# Fitting a nanobody to the surface of cystatin Pr15a

The surface that this nanobody covered on cystatin Pr15a, a protein from the assassin bug family Reduviidae, combined a charged helix, a largely nonpolar patch of strands, and loops presenting proline and aromatic rings. All structures and binding outcomes described here were computed, and none was checked by experiment.

Target sequence: MFTVKLLAFMVVAVSLQHLAEATPKVCAGCPVEVDPNREDIKKSLAHVMAAKNSPDELVRIIKASTQVVNGIKYKVVFEVKNPSTNQVKICKTAYVSRPWEYEGYNVLEFGCKA

Starting nanobody sequence: EVQLQESGGGLVQAGGSLRLSCAASGSSISDDTVGWYRQAPGKQREVVAVIFLGDYTDYVDSVKGRFTISRDNAKNTVYLQMNSLKPEDTAVYYCNVTRLGSGPKSEWGKGTLVTVSS

Predicted complex (target, then binder):
């Protein structure tokens, strides 16, 4: 009797924590995490890296999201390597496409950490 | 250079359906990001739907579940199937191709009018 009551309590407690932890964020036009291997992400990131005059080579895309808001907003986390020094860095960038307003991408952030 | 021709616009009652086509000529658009945009009177042009290389798609929230973008590479054409149309969908609809070749450059169609009566 005691062990059955304790197990039932533990199951309920875990279920409540799980539901609270899984509570979805409510937002209009939330970013959607996408397959980092998508070729469109690789191509758009290559243009952003070129526009920033990055000396680095792309190693891999770790994480990417897209968002349809006022335009198409991209957020990308990626690994690069400097071909001259072999230094590896993890980078983050955010950029927006608004083809009715401008060509290319408006780069909102671009930063790297060794 | 690519030229875009939209078609399929018109007058439709609320709850009805239309299918828009964006036929491309001059070069293939199979590797490009293609989107449908709309502009209501007095408003800025907005993204409606986009199809990426690999046929991944995304939509503005207000059309999710009602509109479907698709691509037929053999016909060099992108479609927008619009179901459950609302008066708020009334706008000129534009097709845009964003080419990523030697540099990002977009091309626009001339637009097709969609009017949804209540």

Numbering runs sequentially along each chain and follows no antibody scheme. In the starting model, binder Tyr37, Arg45 and Trp108 gathered around the target loop bearing Pro99 and Trp100. The binder's second complementarity-determining region (CDR2) stretched from the strands to the start of the helix, while CDR3 reached target His47 and the loop around Glu103. Each variant was made from the running best, initially this design, and compared with it.

## 1. Y56W

With Y56W, predicted affinity fell sharply. Binder Tyr56, in CDR2, had rested against target Arg38, a common pairing of an aromatic ring with arginine. The larger tryptophan may have fitted poorly, but the variant had no reliable binding pose in which to check this. It was discarded.

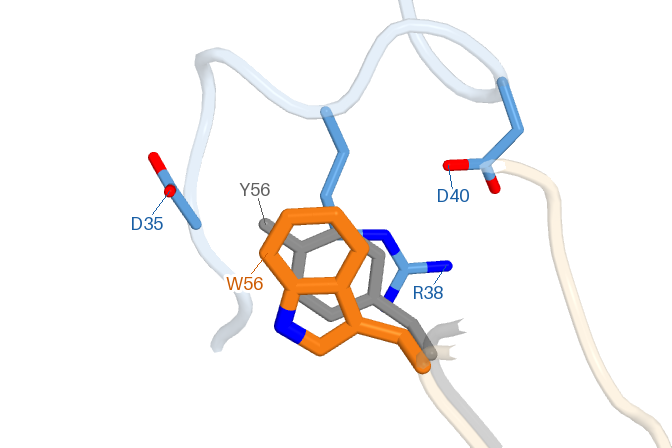
Y56W is shown near target Asp35, Arg38 and Asp40, with the old side chain gray, the new one orange and target residues blue. These views use one predicted model apiece and draw its polar contacts as dashes; the discussion ignores those that don't recur across predictions.

## 2. F52A + L53G + L100I

F52A + L53G + L100I was predicted to weaken binding greatly and was dropped. Binder Phe52 had touched target Arg38 and Asp40, binder Leu53 target Glu39 and Lys43, and binder Leu100 target Lys43 and His47. Alanine and glycine removed much of CDR2's packing surface, while isoleucine moved a CDR3 side-chain branch closer to the backbone. No dependable complex emerged, and no single replacement could be blamed.

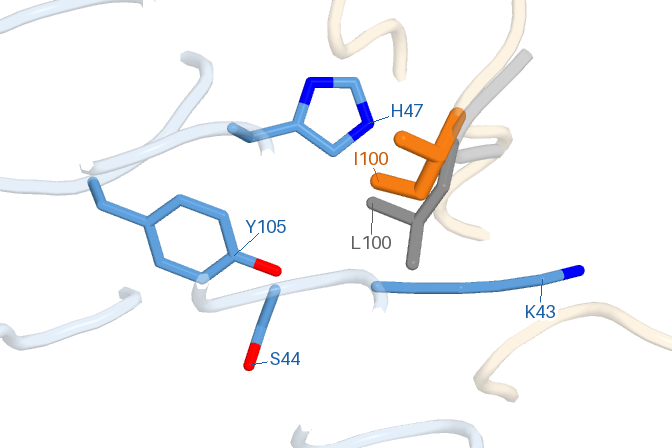
L100I is laid onto the earlier pose beside target Lys43, Ser44, His47 and Tyr105.

## 3. D31K + Y56R + S106G

Predicted binding was much weaker for D31K + Y56R + S106G. Binder Asp31, in CDR1, had no consistent target partner. Arginine at binder position 56 may have repelled target Arg38, and glycine removed the CDR3 hydroxyl with which Ser106 had hydrogen-bonded to target Glu103. These effects could not be separated, and the variant, whose placement was uncertain, was set aside.

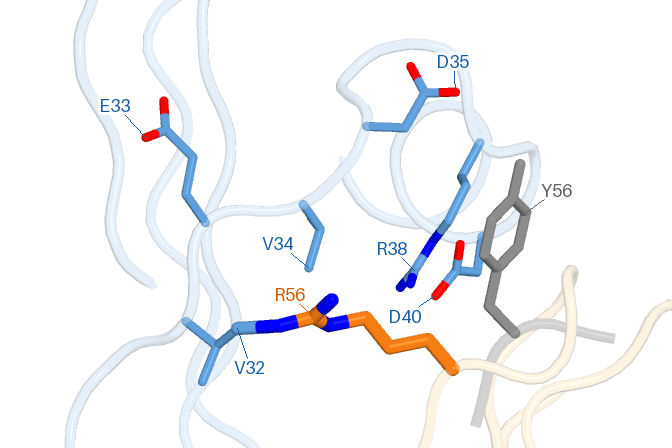
Y56R appears with target residues including Asp35, Arg38 and Asp40.

## 4. F52L + L53G + Y56F

F52L + L53G + Y56F was expected to reduce affinity severely and was not kept. All three binder positions had contacted the target between Arg38 and Lys43. Losing a ring, a leucine side chain and a hydroxyl together plausibly left CDR2 fitting that stretch less well, although the new contacts could not be established.

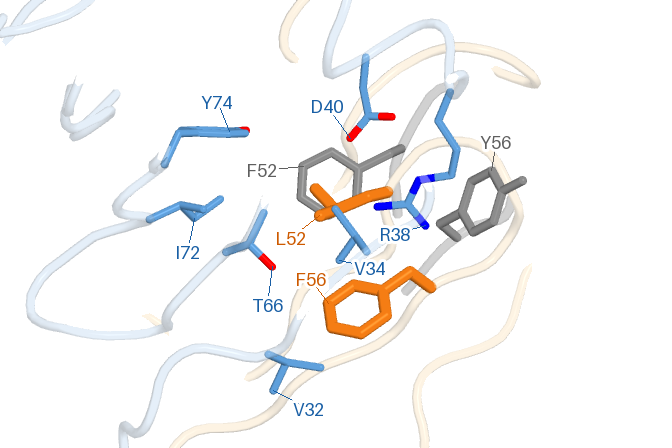
F52L and Y56F are drawn with target residues including Arg38, Asp40, Ile72 and Tyr74.

## 5. Y59V + P104H + S106N

Y59V + P104H + S106N left predicted affinity about the same. Binder Val59 only grazed target Val68, as the tyrosine had. In CDR3, His104 retained proline's contact with target His47 but lost those with target Gly104 and Tyr105. Binder Asn106 kept the backbone hydrogen bond to target Glu103 and traded the side-chain bond for packing against target Pro99 and Glu103.

Hydrogen bonds from binder Asp61 to target Gly29 and from binder Leu100 to target His47 also disappeared. The new packing may have offset these losses. The starting design remained the running best.

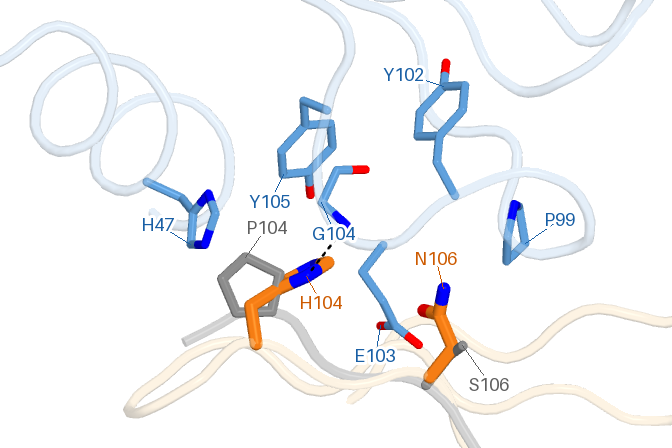
P104H and S106N are shown with target His47, Pro99 and Tyr102 through Tyr105.

## 6. S106V

Predicted affinity fell with S106V, and the replacement was rejected. Binder Ser106 had hydrogen-bonded to target Glu103 through both backbone and side chain. A nonpolar, branched valine probably suited that acidic neighbor less well, though no trustworthy pose was obtained.

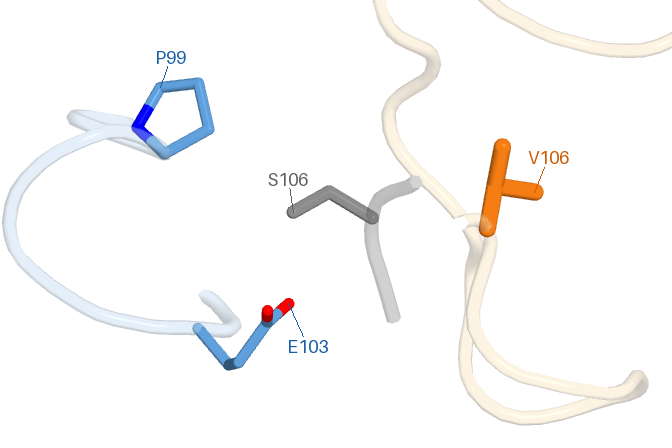
S106V is superimposed on the earlier pose near target Pro99 and Glu103.

## 7. V50W

V50W was predicted to weaken binding drastically and went no further. Binder Val50, in CDR2, had made a compact hydrophobic contact with target Ile72 on a strand. With tryptophan the nanobody found no convincing position, suggesting too little room for the double ring.

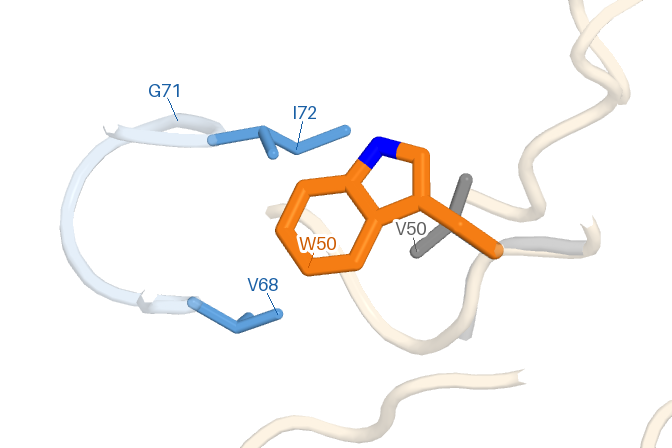
V50W is laid onto the earlier pose with target Val68, Gly71 and Ile72.

## 8. V50Y

For V50Y, predicted binding was far weaker, so valine stayed. The packing of binder Val50 against target Ile72 gave way to an uncertain pose. That two aromatic replacements fared so poorly pointed to bulk as the likely problem.

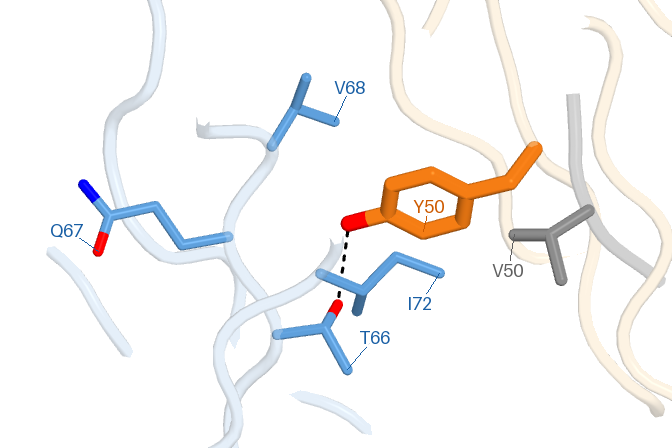
V50Y appears beside target Thr66, Gln67, Val68 and Ile72.

## 9. D58F

D58F was expected to reduce affinity substantially and was discarded. Binder Asp58, in CDR2, had lain against target Val68. Phenylalanine might seem a natural partner for valine, yet no reliable complex resulted. The ring may have crowded the strand, or the negative charge may have been useful.

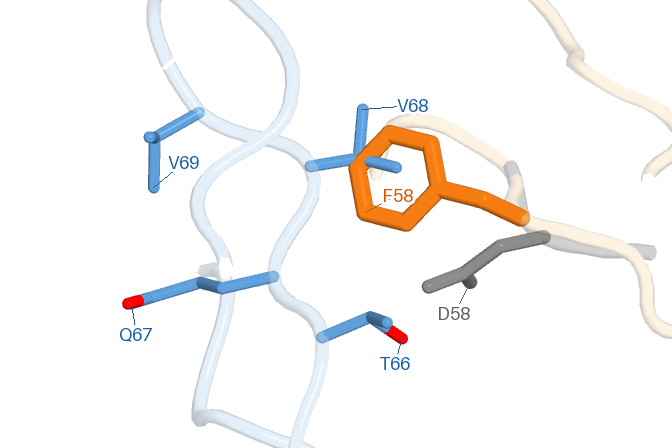
D58F is overlaid on the earlier pose alongside target Thr66 through Val69.

## 10. S106E

Predicted affinity fell steeply with S106E, which was dropped. Where binder Ser106 had hydrogen-bonded to target Glu103, glutamate introduced a second negative charge. Repulsion was a reasonable explanation, although the variant's contacts remained unresolved.

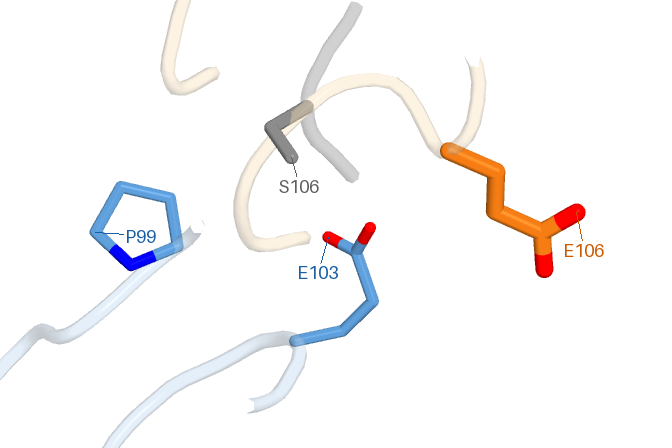
S106E is placed on the earlier pose next to target Pro99 and Glu103.

## 11. Y59W

Y59W made little difference to predicted binding. Binder Tyr59 had merely brushed target Val68, and tryptophan added only a glancing contact with target Lys25. Target Asp40 exchanged binder Phe52 for Leu53 as a partner, binder Val47 lost target Gly71, and binder Asp61 lost its hydrogen bond to target Gly29. Position 59 seemed peripheral enough to tolerate different sizes, and the running best was unchanged.

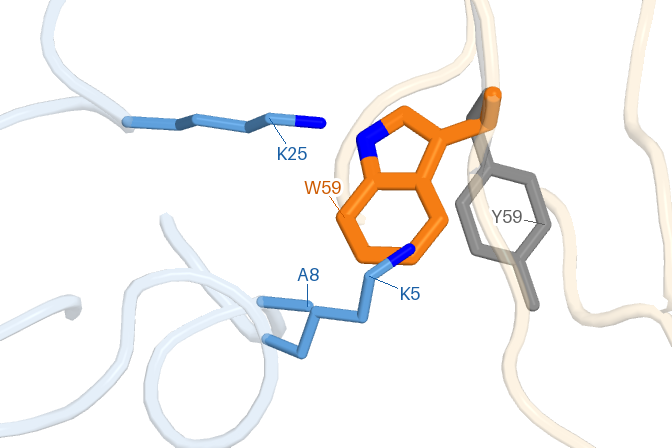
Y59W is shown with target Lys5, Ala8 and Lys25, the old binder laid onto the new pose.

## 12. D58Y

D58Y was predicted to weaken binding and was not retained. Tyrosine, like phenylalanine, replaced a small charged group beside target Val68 with a large neutral ring and left the pose in doubt. The penalty was smaller than with phenylalanine, a difference the contacts did not explain.

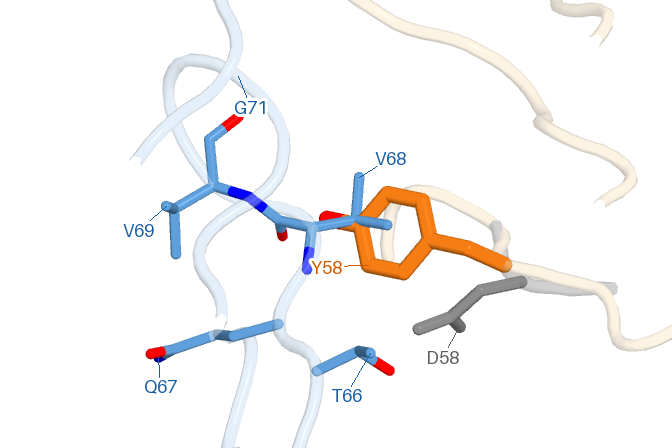
D58Y is laid onto the earlier pose near target Thr66 through Val69 and Gly71.

## 13. P104Y

With P104Y, predicted affinity rose sharply. Binder Pro104 had touched target His47, Gly104 and Tyr105. Tyrosine instead lay along target Glu103, Gly104 and Tyr105, and nearby binder Leu100 gained contacts with target Ser44 and Tyr105.

Binder Leu100 lost its backbone hydrogen bond to target His47, and binder Ser106 lost its bonds to target Glu103. A broad ring against the loop, together with the added leucine packing, apparently outweighed them. This variant became the running best, and Tyr104 was carried forward.

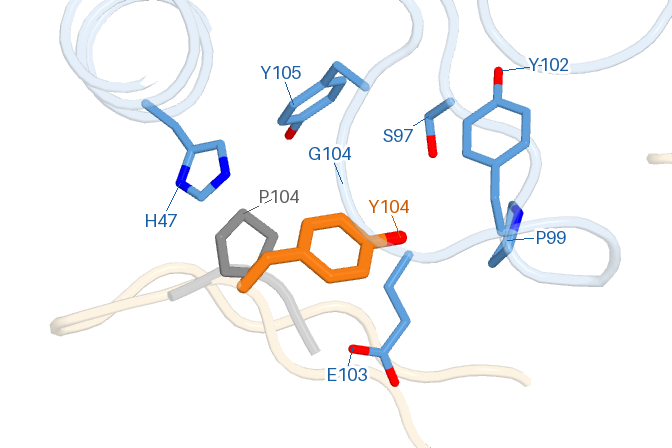
P104Y is drawn with target residues including His47, Glu103, Gly104 and Tyr105.

## 14. L53F

Adding L53F made predicted binding much weaker, so leucine stayed. In the running best, binder Leu53 had leaned on target Glu39 at the start of the helix. A larger, more rigid ring may have been awkward against this charged surface, but the model was too uncertain to show how.

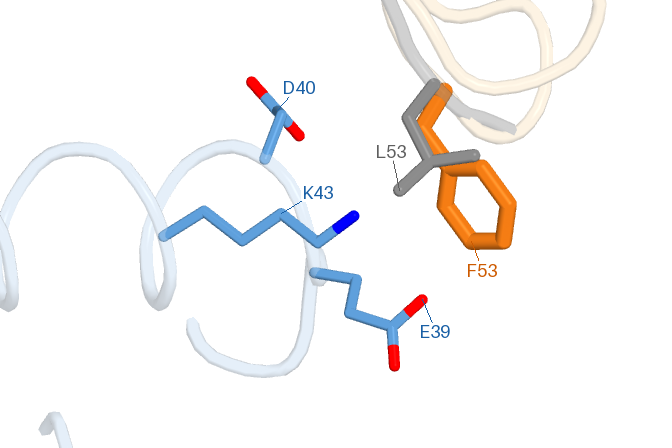
L53F is superimposed on the earlier pose by target Glu39, Asp40 and Lys43.

## 15. V50W

V50W, now alongside binder Tyr104, was expected to reduce affinity greatly and was rejected. Binder Val50 had still rested on target Ile72, and tryptophan again yielded no credible pose. The gain in CDR3 did not appear to relieve the suspected crowding in CDR2.

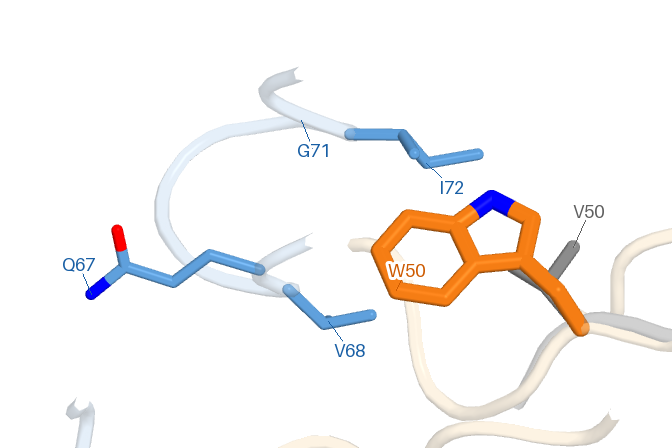
V50W is overlaid on the earlier pose with target Gln67, Val68, Gly71 and Ile72.

## 16. F52H + G103S + S106N

F52H + G103S + S106N was predicted to strengthen binding. Binder Phe52 had contacted target Arg38, Asp40, Ile72 and Tyr74, of which the smaller, polar histidine kept only Asp40. Binder Gly103 had skimmed target His47, whereas serine had no steady partner. At binder position 106, asparagine turned a faint contact with target Pro99 into a hydrogen bond to its backbone.

Binder Asp58 shifted from target Val68 to Thr66 and formed a salt bridge with target Arg38, while binder Leu53 gained target Asp40. Binder Leu100 lost target Ser44, and binder Tyr104 lost target Gly104. Better polar pairing may have driven the gain, but no replacement could be credited alone. All three entered the running best.

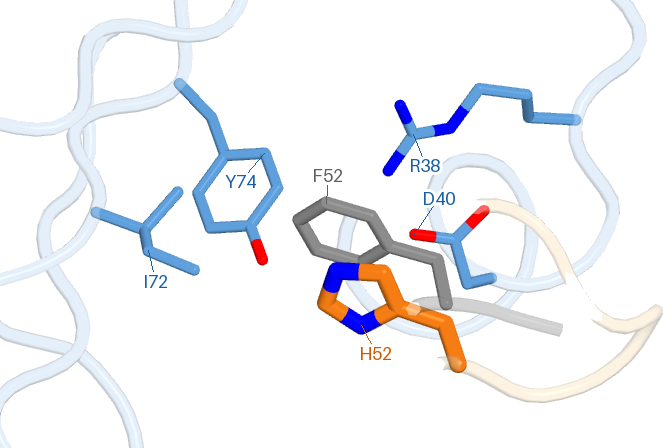
F52H appears with target Arg38, Asp40, Ile72 and Tyr74.

## 17. T98I

T98I was expected to enhance affinity and was kept. Binder Thr98, in CDR3, had scarcely reached target Pro99. The longer, nonpolar isoleucine settled against the proline ring, probably improving hydrophobic packing. Hydrogen bonds appeared between the backbone of binder Arg45 and target Trp100, and between binder Tyr56 and target Asp35. Binder Leu100 regained target Ser44, although binder Leu53 lost target Asp40 and binder Asn106 lost its bond to target Pro99.

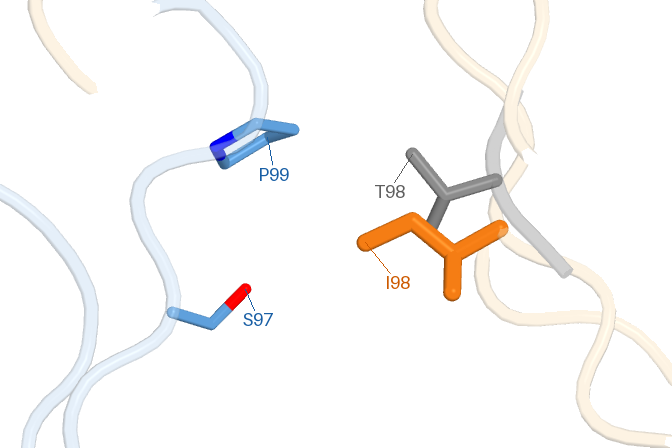
T98I is shown beside target Ser97 and Pro99.

## What the predictions favored

The best design overall carried F52H + T98I + G103S + P104Y + S106N. Its interface was confidently modelled, and its predicted binding was far stronger than that of the starting nanobody.

Final sequence: EVQLQESGGGLVQAGGSLRLSCAASGSSISDDTVGWYRQAPGKQREVVAVIHLGDYTDYVDSVKGRFTISRDNAKNTVYLQMNSLKPEDTAVYYCNVIRLGSSYKNEWGKGTLVTVSS

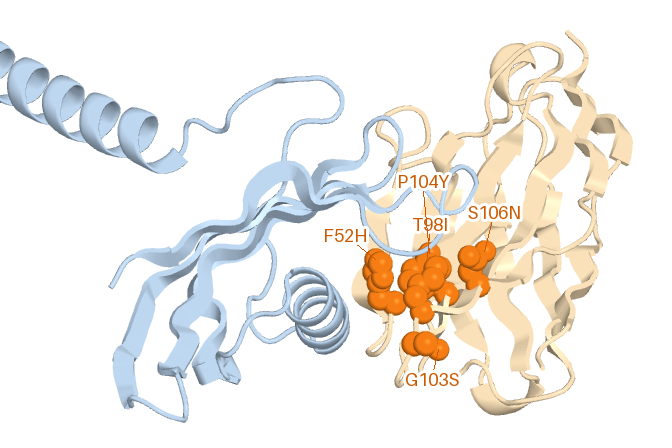
The whole final complex is shown with the target pale blue, the binder pale orange and side chains that differ from the start as orange spheres.

The predictions favored enclosing target Pro99 and Trp100 with binder Tyr37, Arg45, Val47, Asn96 and Trp108, aided by a nonpolar isoleucine at position 98. They also favored tyrosine at binder position 104 along the target loop, the largest gain from a single replacement, with binder Leu100 spanning the helix and target Tyr105.

In CDR2, the preferred design paired a compact Val50 with target Ile72 and kept binder Leu53 against target Glu39. Polar side chains met the neighboring charges: binder His52 hydrogen-bonded to target Arg38 and Asp40, binder Tyr56 to target Asp35, and binder Asp58 to target Thr66 while forming a salt bridge with target Arg38.

Changes at binder position 59 offered little. The predictions argued against large aromatic rings at binder positions 50, 53 and 58, tryptophan at 56, and valine or especially glutamate at 106.